The binder covered a mixed surface on a Spo0A C-terminal domain-containing protein from Oscillospiraceae. A helix bearing a tryptophan and several basic side chains lay along one side, with hydrophobic loop residues and the isoleucine-bearing start of another helix nearby. The binder was a 92-residue miniprotein with three helices and a long acidic loop. All structures and binding effects described here came from computation, not from experiment.

Target sequence: MVAVNHKKGVIVVTDIYDILSRLGVVRKYLGRDYLAYSIRITLQNENYFFLVTKCLYPDVASHFNTNWKRVERDIRTAVKAAWKSNRAYLEELACRPLNDPPKPIEFIDIIVTYLIREKAAAPCWKARAE

Starting binder sequence: NPPTLADLRQYGRIMNSIMDDFFDEFDKVTGEDDDDDDDDDDDDDDLDAAEMKSILNYLFAMFRKKYSSMLNGNPYLLQMFDDFQEAYLASV

Here is the predicted structure of the unmutated complex.
Amino acid sequence: MVAVNHKKGVIVVTDIYDILSRLGVVRKYLGRDYLAYSIRITLQNENYFFLVTKCLYPDVASHFNTNWKRVERDIRTAVKAAWKSNRAYLEELACRPLNDPPKPIEFIDIIVTYLIREKAAAPCWKARAE
Amino acid sequence: NPPTLADLRQYGRIMNSIMDDFFDEFDKVTGEDDDDDDDDDDDDDDLDAAEMKSILNYLFAMFRKKYSSMLNGNPYLLQMFDDFQEAYLASV
């Protein structure tokens, strides 16, 4: 695990895929790569949450050479799979109970927020001996 | 005073929730199943560009009315909503 003193705004892509796999969003889900890209571009933005809302699905679709309706559908399918596969882990990531499956953008926000909290809390705080 | 980064993040989360609700309504209007075993079936609801644009215009008008007090009271949310509408209509 690469946990200590990562530069701000740099996210390890393998961490994103590890989370998705643990949620049950495995390689057979076309939405897996769409989700990973969505999370990555959101994290690379210094405003993190704000800019994702503007053109998320068209931007993902352009990157993968497809259309945004297909992106939305495939992400929705993957999110349903995560809910059915590991609701408990998803609630852990969200730090709150979830009464219903999260909607696709909410799901992305849960993971982005978790990764931001983990980097802020774990690397600097837990590594401090000085 | 201009909004802080924390304000902008909050506005983004509000808009994200509106967008998820918008796509949920889009799926309902186009007849997609939202809680069954899904298949990646894109042939029974293939919409031409004119039909897609008509549905999007209808939904944007409905959502603009639904959230009119919030949008009129916050120029950043209004701009985000306008940007969202422009981006998706242009993508058709």
């Amino acid at each position: 695990m690469v946990a200590v003193n990562h530069k701000k705004g740099v996210i390890v892509v393998t961490d994103i895929y590890d989370i998705l796999s643990r949620l049950g969003v495995v390689r057979k889900y076309l939405g897996r790569d769409y989700l990973a890209y969505s999370i990555r571009i959101t994290l690379q933005n210094e405003n993190y949450f704000f800019l994702v809302t503007k053109c998320l699905y068209p931007d993902v679709a352009s990157h993968f050479n497809t259309n945004w309706k297909r992106v939305e559908r495939d992400i929705r399918t993957a999110v349903k799979a995560a809910w059915k596969s590991n609701r408990a882990y998803l609630e852990e990531l969200a730090c709150r109970p979830l009464n219903d499956p999260p909607k696709p953008i909410e799901f992305i926000d849960i993971i982005v927020t978790y990764l931001i909290r983990e980097k802020a809390a774990a690397p600097c705080w837990k590594a401090r001996a000085e | 005073n201009p909004p802080t980064l924390a304000d902008l993040r909050q506005y983004g989360r509000i808009m994200n929730s509106i967008m998820d609700d918008f796509f949920d309504e889009f799926d309902k209007v186009t007849g997609e199943d939202d809680d069954d075993d899904d298949d990646d079936d894109d042939d029974d609801d293939d919409l031409d560009a004119a039909e897609m644009k008509s549905i999007l215009n209808y939904l944007f008008a409905m959502f603009r009315k639904k959230y009119s007090s919030m949008l009129n009271g916050n120029p950043y949310l209004l701009q985000m909503f306008d940007d969202f509408q422009e981006a998706y209509l242009a993508s058709v």

In the starting model, the binder's first helix set F23 and F26 against target W68, and N16 and M19 against target T53 and I105. Binder D20 hydrogen-bonded to the backbone of target I105 and E106, while binder R13, D21, D27 and E32 formed salt bridges with target D109, K103, R76 and R73, respectively. From the third helix, Y88 and S91 met target P58 and W68. Each variant added mutations to the best design so far and was compared with it.

With N16->H + F26->G, predicted binding was much weaker. H16 kept target I105 but lost T53, and glycine, having no side chain, gave up the packing on target W68 and K69. The binder shifted, and its D20 lost the hydrogen bond to the target's I105 backbone. Removing a large ring and putting flexible glycine in a helix was a plausible cause, though histidine may have contributed.

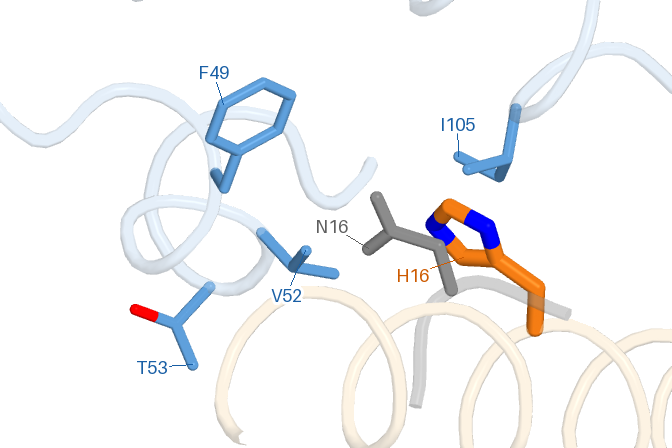
N16->H is shown near target F49, V52, T53 and I105, with the old side chain gray, the new one orange and target residues blue, as in all close-ups. The close-ups each come from a single predicted structure, whose polar contacts are dashed; the text follows the consensus of the predictions, so the two can differ.

E32->L + D42->E left predicted binding essentially unchanged. In the binder's loop, L32 traded a salt bridge with target R73 for packing on K69 and a backbone hydrogen bond to R76, perhaps an even exchange. Binder position 42 went from grazing R73 to having no stable contact.

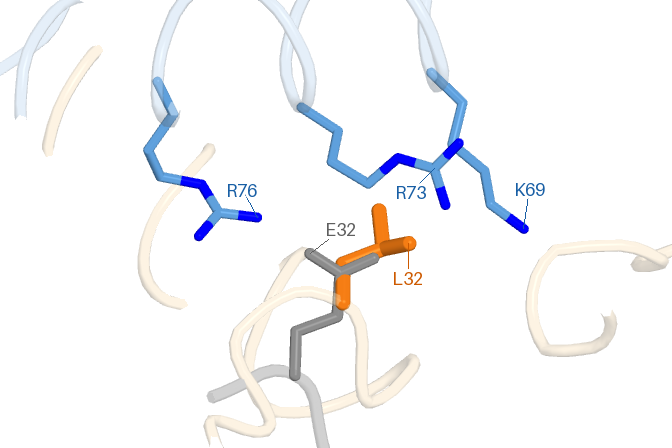
E32->L is shown with target K69, R73 and R76.

The variant E32->D + S68->A was expected to be a stronger binder and became the best design so far. The shorter aspartate lay against target R73 and formed its salt bridge with R76, which may have placed the charge better on this basic patch. Binder position 68, in the second helix, had no lasting target contact before or after. Alanine could have favored that helix, so neither mutation could take sole credit.

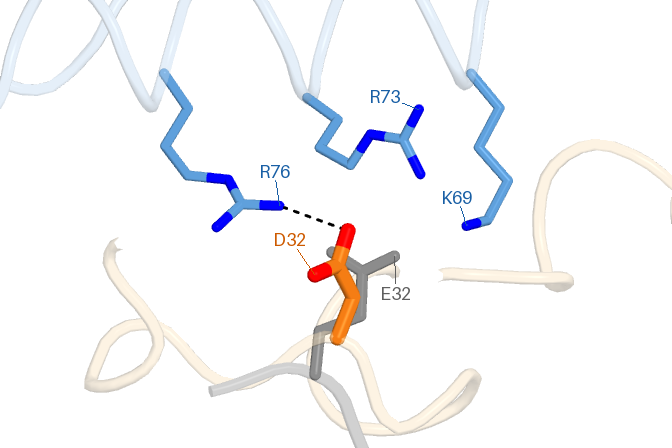
E32->D is shown with target K69, R73 and R76.

Predicted affinity fell with N16->T + D45->A. Threonine touched target I105 as asparagine had, but alanine gave up the loop's salt bridges from position 45 to target R70 and R73. Either the lost charge pairing or a beta-branched residue in the first helix could have been responsible.

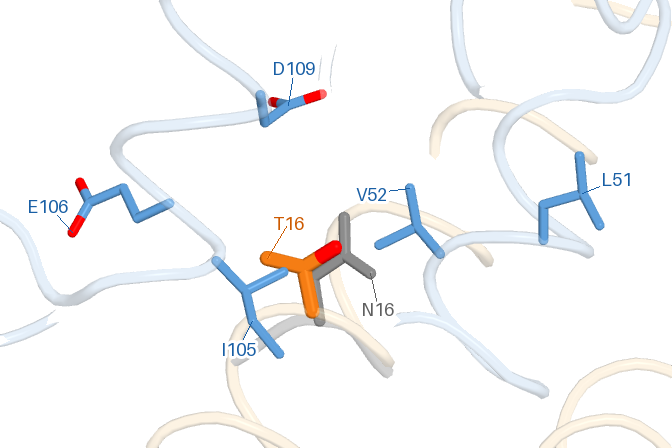
N16->T is shown among target L51, V52, I105, E106 and D109.

M19->N + D44->S made little difference to predicted binding. N19 still rested on target I105, and serine dropped only a marginal contact with target K69. Elsewhere, the salt bridge between binder R13 and target D109 disappeared without an evident net cost.

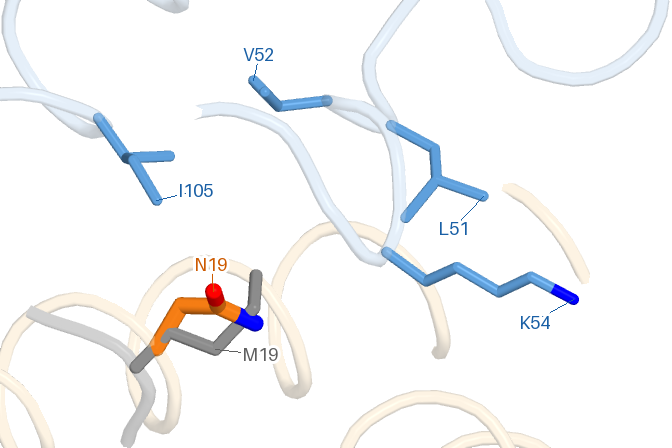
M19->N is shown with target L51, V52, K54 and I105.

F26->D + D36->Y was predicted to destabilize the complex severely. No reliable binding arrangement emerged, so the new contacts could not be read. Binder D36 had made no persistent contact, whereas F26 had lain against target W68 and K69. Replacing that hydrophobic ring with a small charged group was the likelier problem.

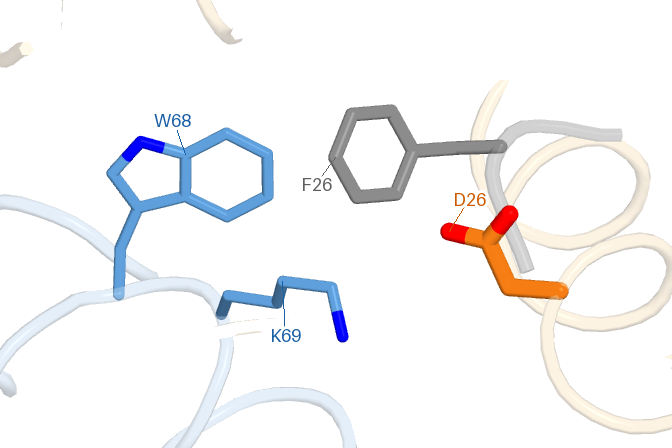
F26->D is shown with target W68 and K69, with the variant laid onto the earlier design's pose.

For F26->Y + S91->I, predicted binding was sharply reduced. Tyrosine still packed on target W68 and K69. Isoleucine touched target P58 and W68 but could not retain serine's hydrogen bond to W68, and binder D24 lost contact with target K103. These modest changes did not explain so large a drop, although the added hydroxyl or the branched isoleucine may have fitted poorly.

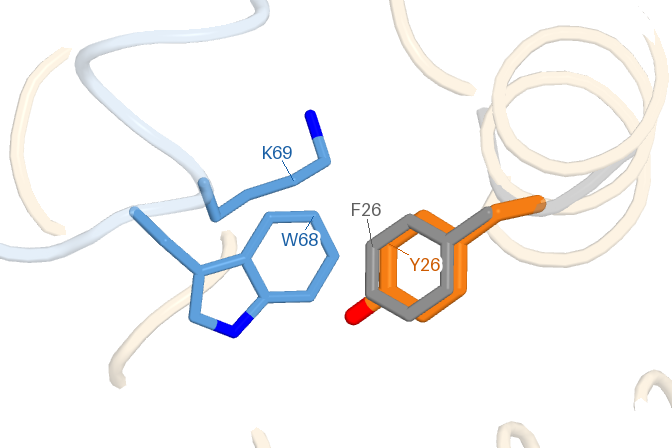
F26->Y is shown beside target W68 and K69.

R9->H + G12->L gave a variant expected to be a far weaker binder. Neither first-helix position had held a steady contact in the best design so far; now H9 reached target F49 and L12 reached target V52. However, the binder moved, losing the links from its R13 to target D109 and from its M19 and D20 to target I105. The bulk of leucine may have pushed the helix out of place.

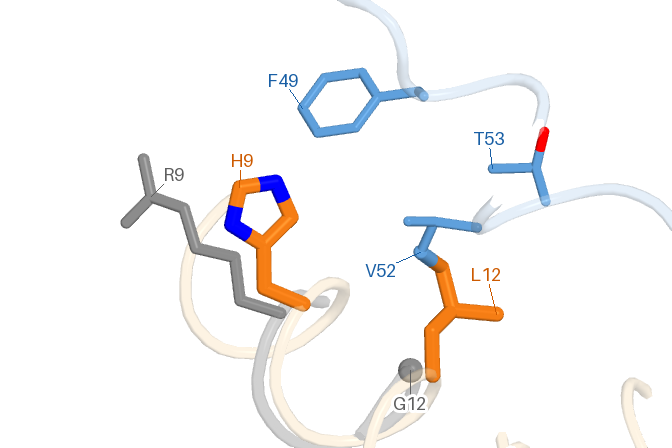
G12->L + R9->H is shown with target F49, V52 and T53, with the old binder laid onto the new pose.

With D27->W + S91->Q, predicted affinity rose, and this became the best design so far, retaining the mutations at 32 and 68. Binder D27 had paired with target R76 but sat close to the like charge of E72. Tryptophan instead packed on target K69 and R73 and hydrogen-bonded to E72. It probably relieved repulsion while offering a broad ring to the long basic side chains. Q91 packed on target P58 and W68 without serine's hydrogen bond, and its share of the gain could not be separated.

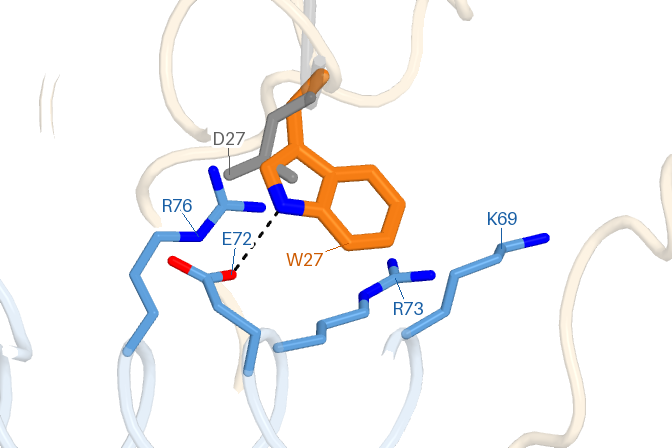
D27->W is shown with target K69, E72, R73 and R76.

Predicted binding was weaker after R9->I + D83->M. Binder R9, which by then rested on target F49, gave way to an isoleucine that only brushed L51. In the third helix, M83 met target T53 where aspartate had met K54, and binder M19 lost target I105. Removing an acid beside a lysine may have been costly.

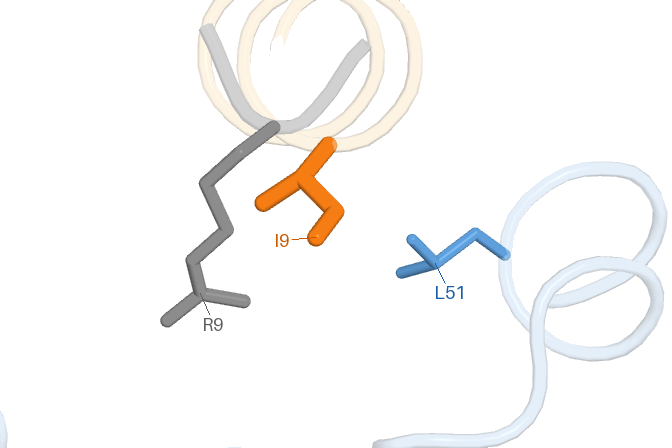
R9->I is shown near target L51, with the old binder laid onto the new pose.

Paired differently, as R9->I + A87->I, the same isoleucine left predicted affinity about level. I9 kept the contact with target F49, while I87 extended alanine's contact with target C55 to K54 and P58, with no net benefit. The tolerance of I9 here pointed toward D83->M as the previous variant's liability, though I87 could have masked a cost.

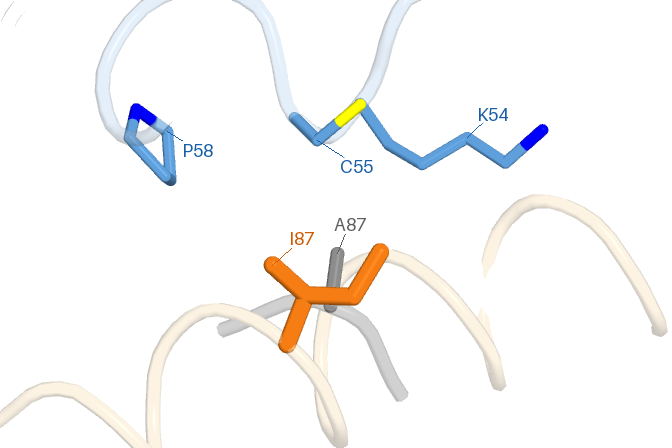
A87->I is shown with target K54, C55 and P58.

Predicted binding was unchanged by D32->L + D44->V. Leucine lost the salt bridge that D32 had by then formed with target R73, while V44 packed on target K69 where aspartate had skimmed R73. Binder D45 picked up a salt bridge with target R70, suggesting that the loop's many acids could stand in for one another.

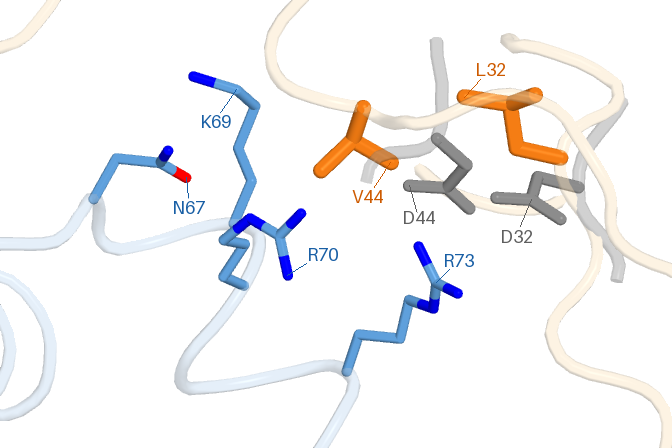
D44->V + D32->L is shown with target N67, K69, R70 and R73.

D32->L + M52->L was likewise expected to bind about as well as the best design so far. The bridge to target R73 vanished again, and binder position 52, in the second helix, only grazed target W68 and K69 with either side chain. The charge at 32 thus appeared dispensable in this design.

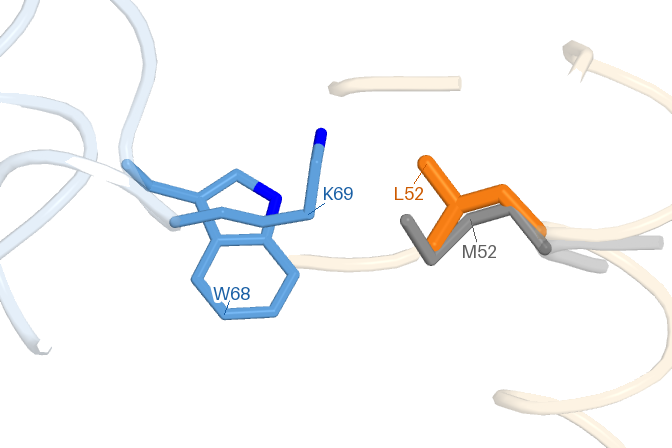
M52->L is shown near target W68 and K69.

R9->I + D43->A had no clear effect on predicted affinity. I9 stayed on target F49. Alanine surrendered the salt bridge to target R70, but binder D45 took it up, again suggesting redundancy in the acidic loop.

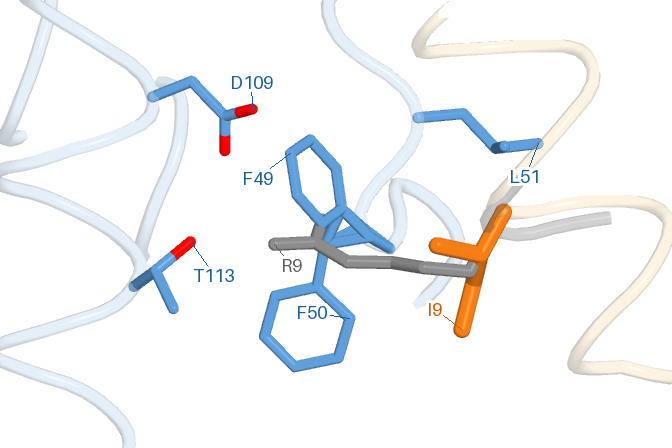
R9->I is shown with target F49, F50, L51, D109 and T113.

With R9->M + D21->N, predicted binding held steady. Methionine packed on target F49 as arginine had, so that contact seemed not to need a charge. N21 lost the salt bridge to target K103 and hardly touched it, perhaps at little cost because binder D20 and D24 also lay by that lysine.

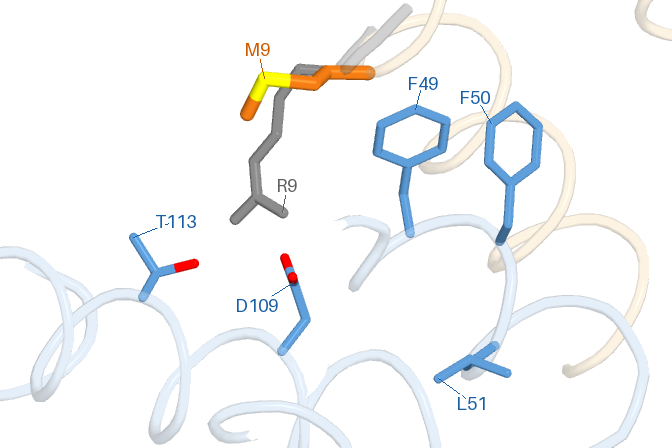
R9->M is shown with target F49, F50, L51, D109 and T113.

D45->E + M52->F was predicted neither to stabilize nor to destabilize the complex appreciably. E45 lost a faint contact with target K69. F52 packed on target W68 and K69, which methionine had only skimmed, but binder F26 lost its contact with W68. The new ring may simply have competed for the same surface.

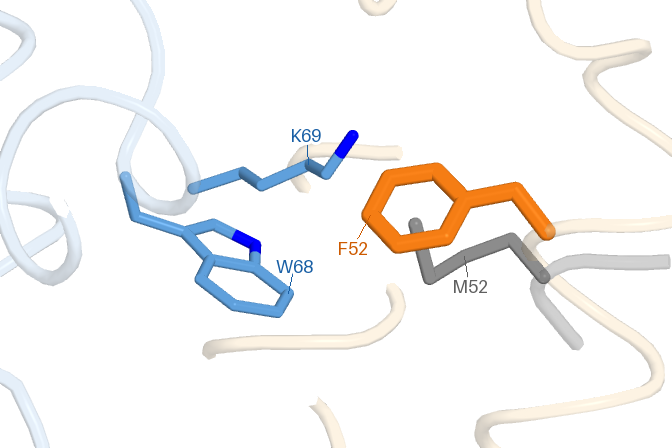
M52->F is shown beside target W68 and K69.

Predicted affinity fell steeply with F26->K + A87->Q. Lysine still touched target W68 but lost K69, as did the neighboring binder W27, while Q87 met target P58 in place of C55. A positive charge beside target K69 was probably unfavorable. Every replacement of F26 had come with a large predicted loss, though always alongside another mutation.

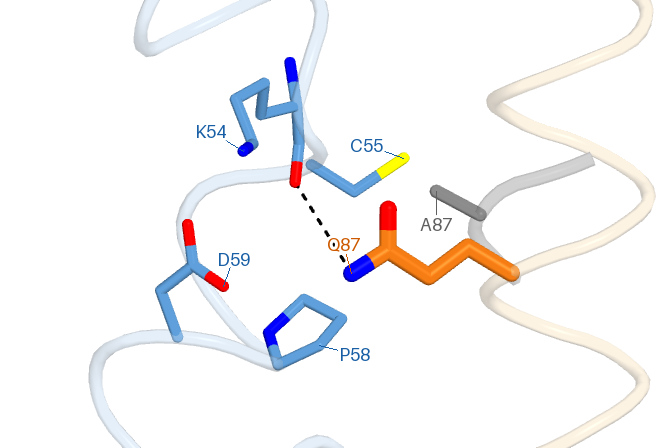
A87->Q is shown with target K54, C55, P58 and D59.

The best design overall carried D27->W + E32->D + S68->A + S91->Q. Its predicted binding was stronger than that of the starting design, and its interface was modelled with confidence.

Final binder sequence: NPPTLADLRQYGRIMNSIMDDFFDEFWKVTGDDDDDDDDDDDDDDDLDAAEMKSILNYLFAMFRKKYASMLNGNPYLLQMFDDFQEAYLAQV

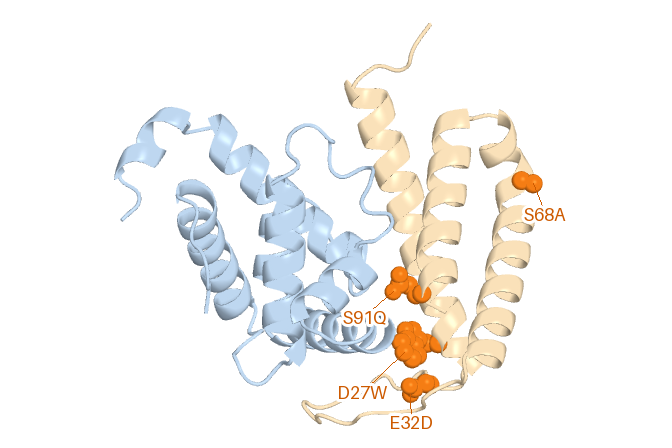
The final complex is shown with the target pale blue, the binder pale orange and the side chains that differ from the start as orange spheres.

For this target, the predictions favored an aromatic cluster on the helix bearing W68: binder F23 and Y88 against W68, phenylalanine at 26 across W68 and K69, and tryptophan at 27 against K69, E72 and R73. Glutamine at 91 accompanied that tryptophan, packing on target P58 and W68. Further along, the favored designs kept binder D20 on the backbone of target I105 and E106, asparagine at 16 against I105, and aspartate at 83 beside target K54. Aspartate at 32 and alanine at 68 were favored as a pair, although individual loop acids were often replaceable, and position 9 accepted arginine, isoleucine or methionine against target F49. On the evidence of paired mutations, the predictions argued against replacing F26, even with tyrosine, adding bulk at G12, or gaining contacts at the price of shifting the first helix.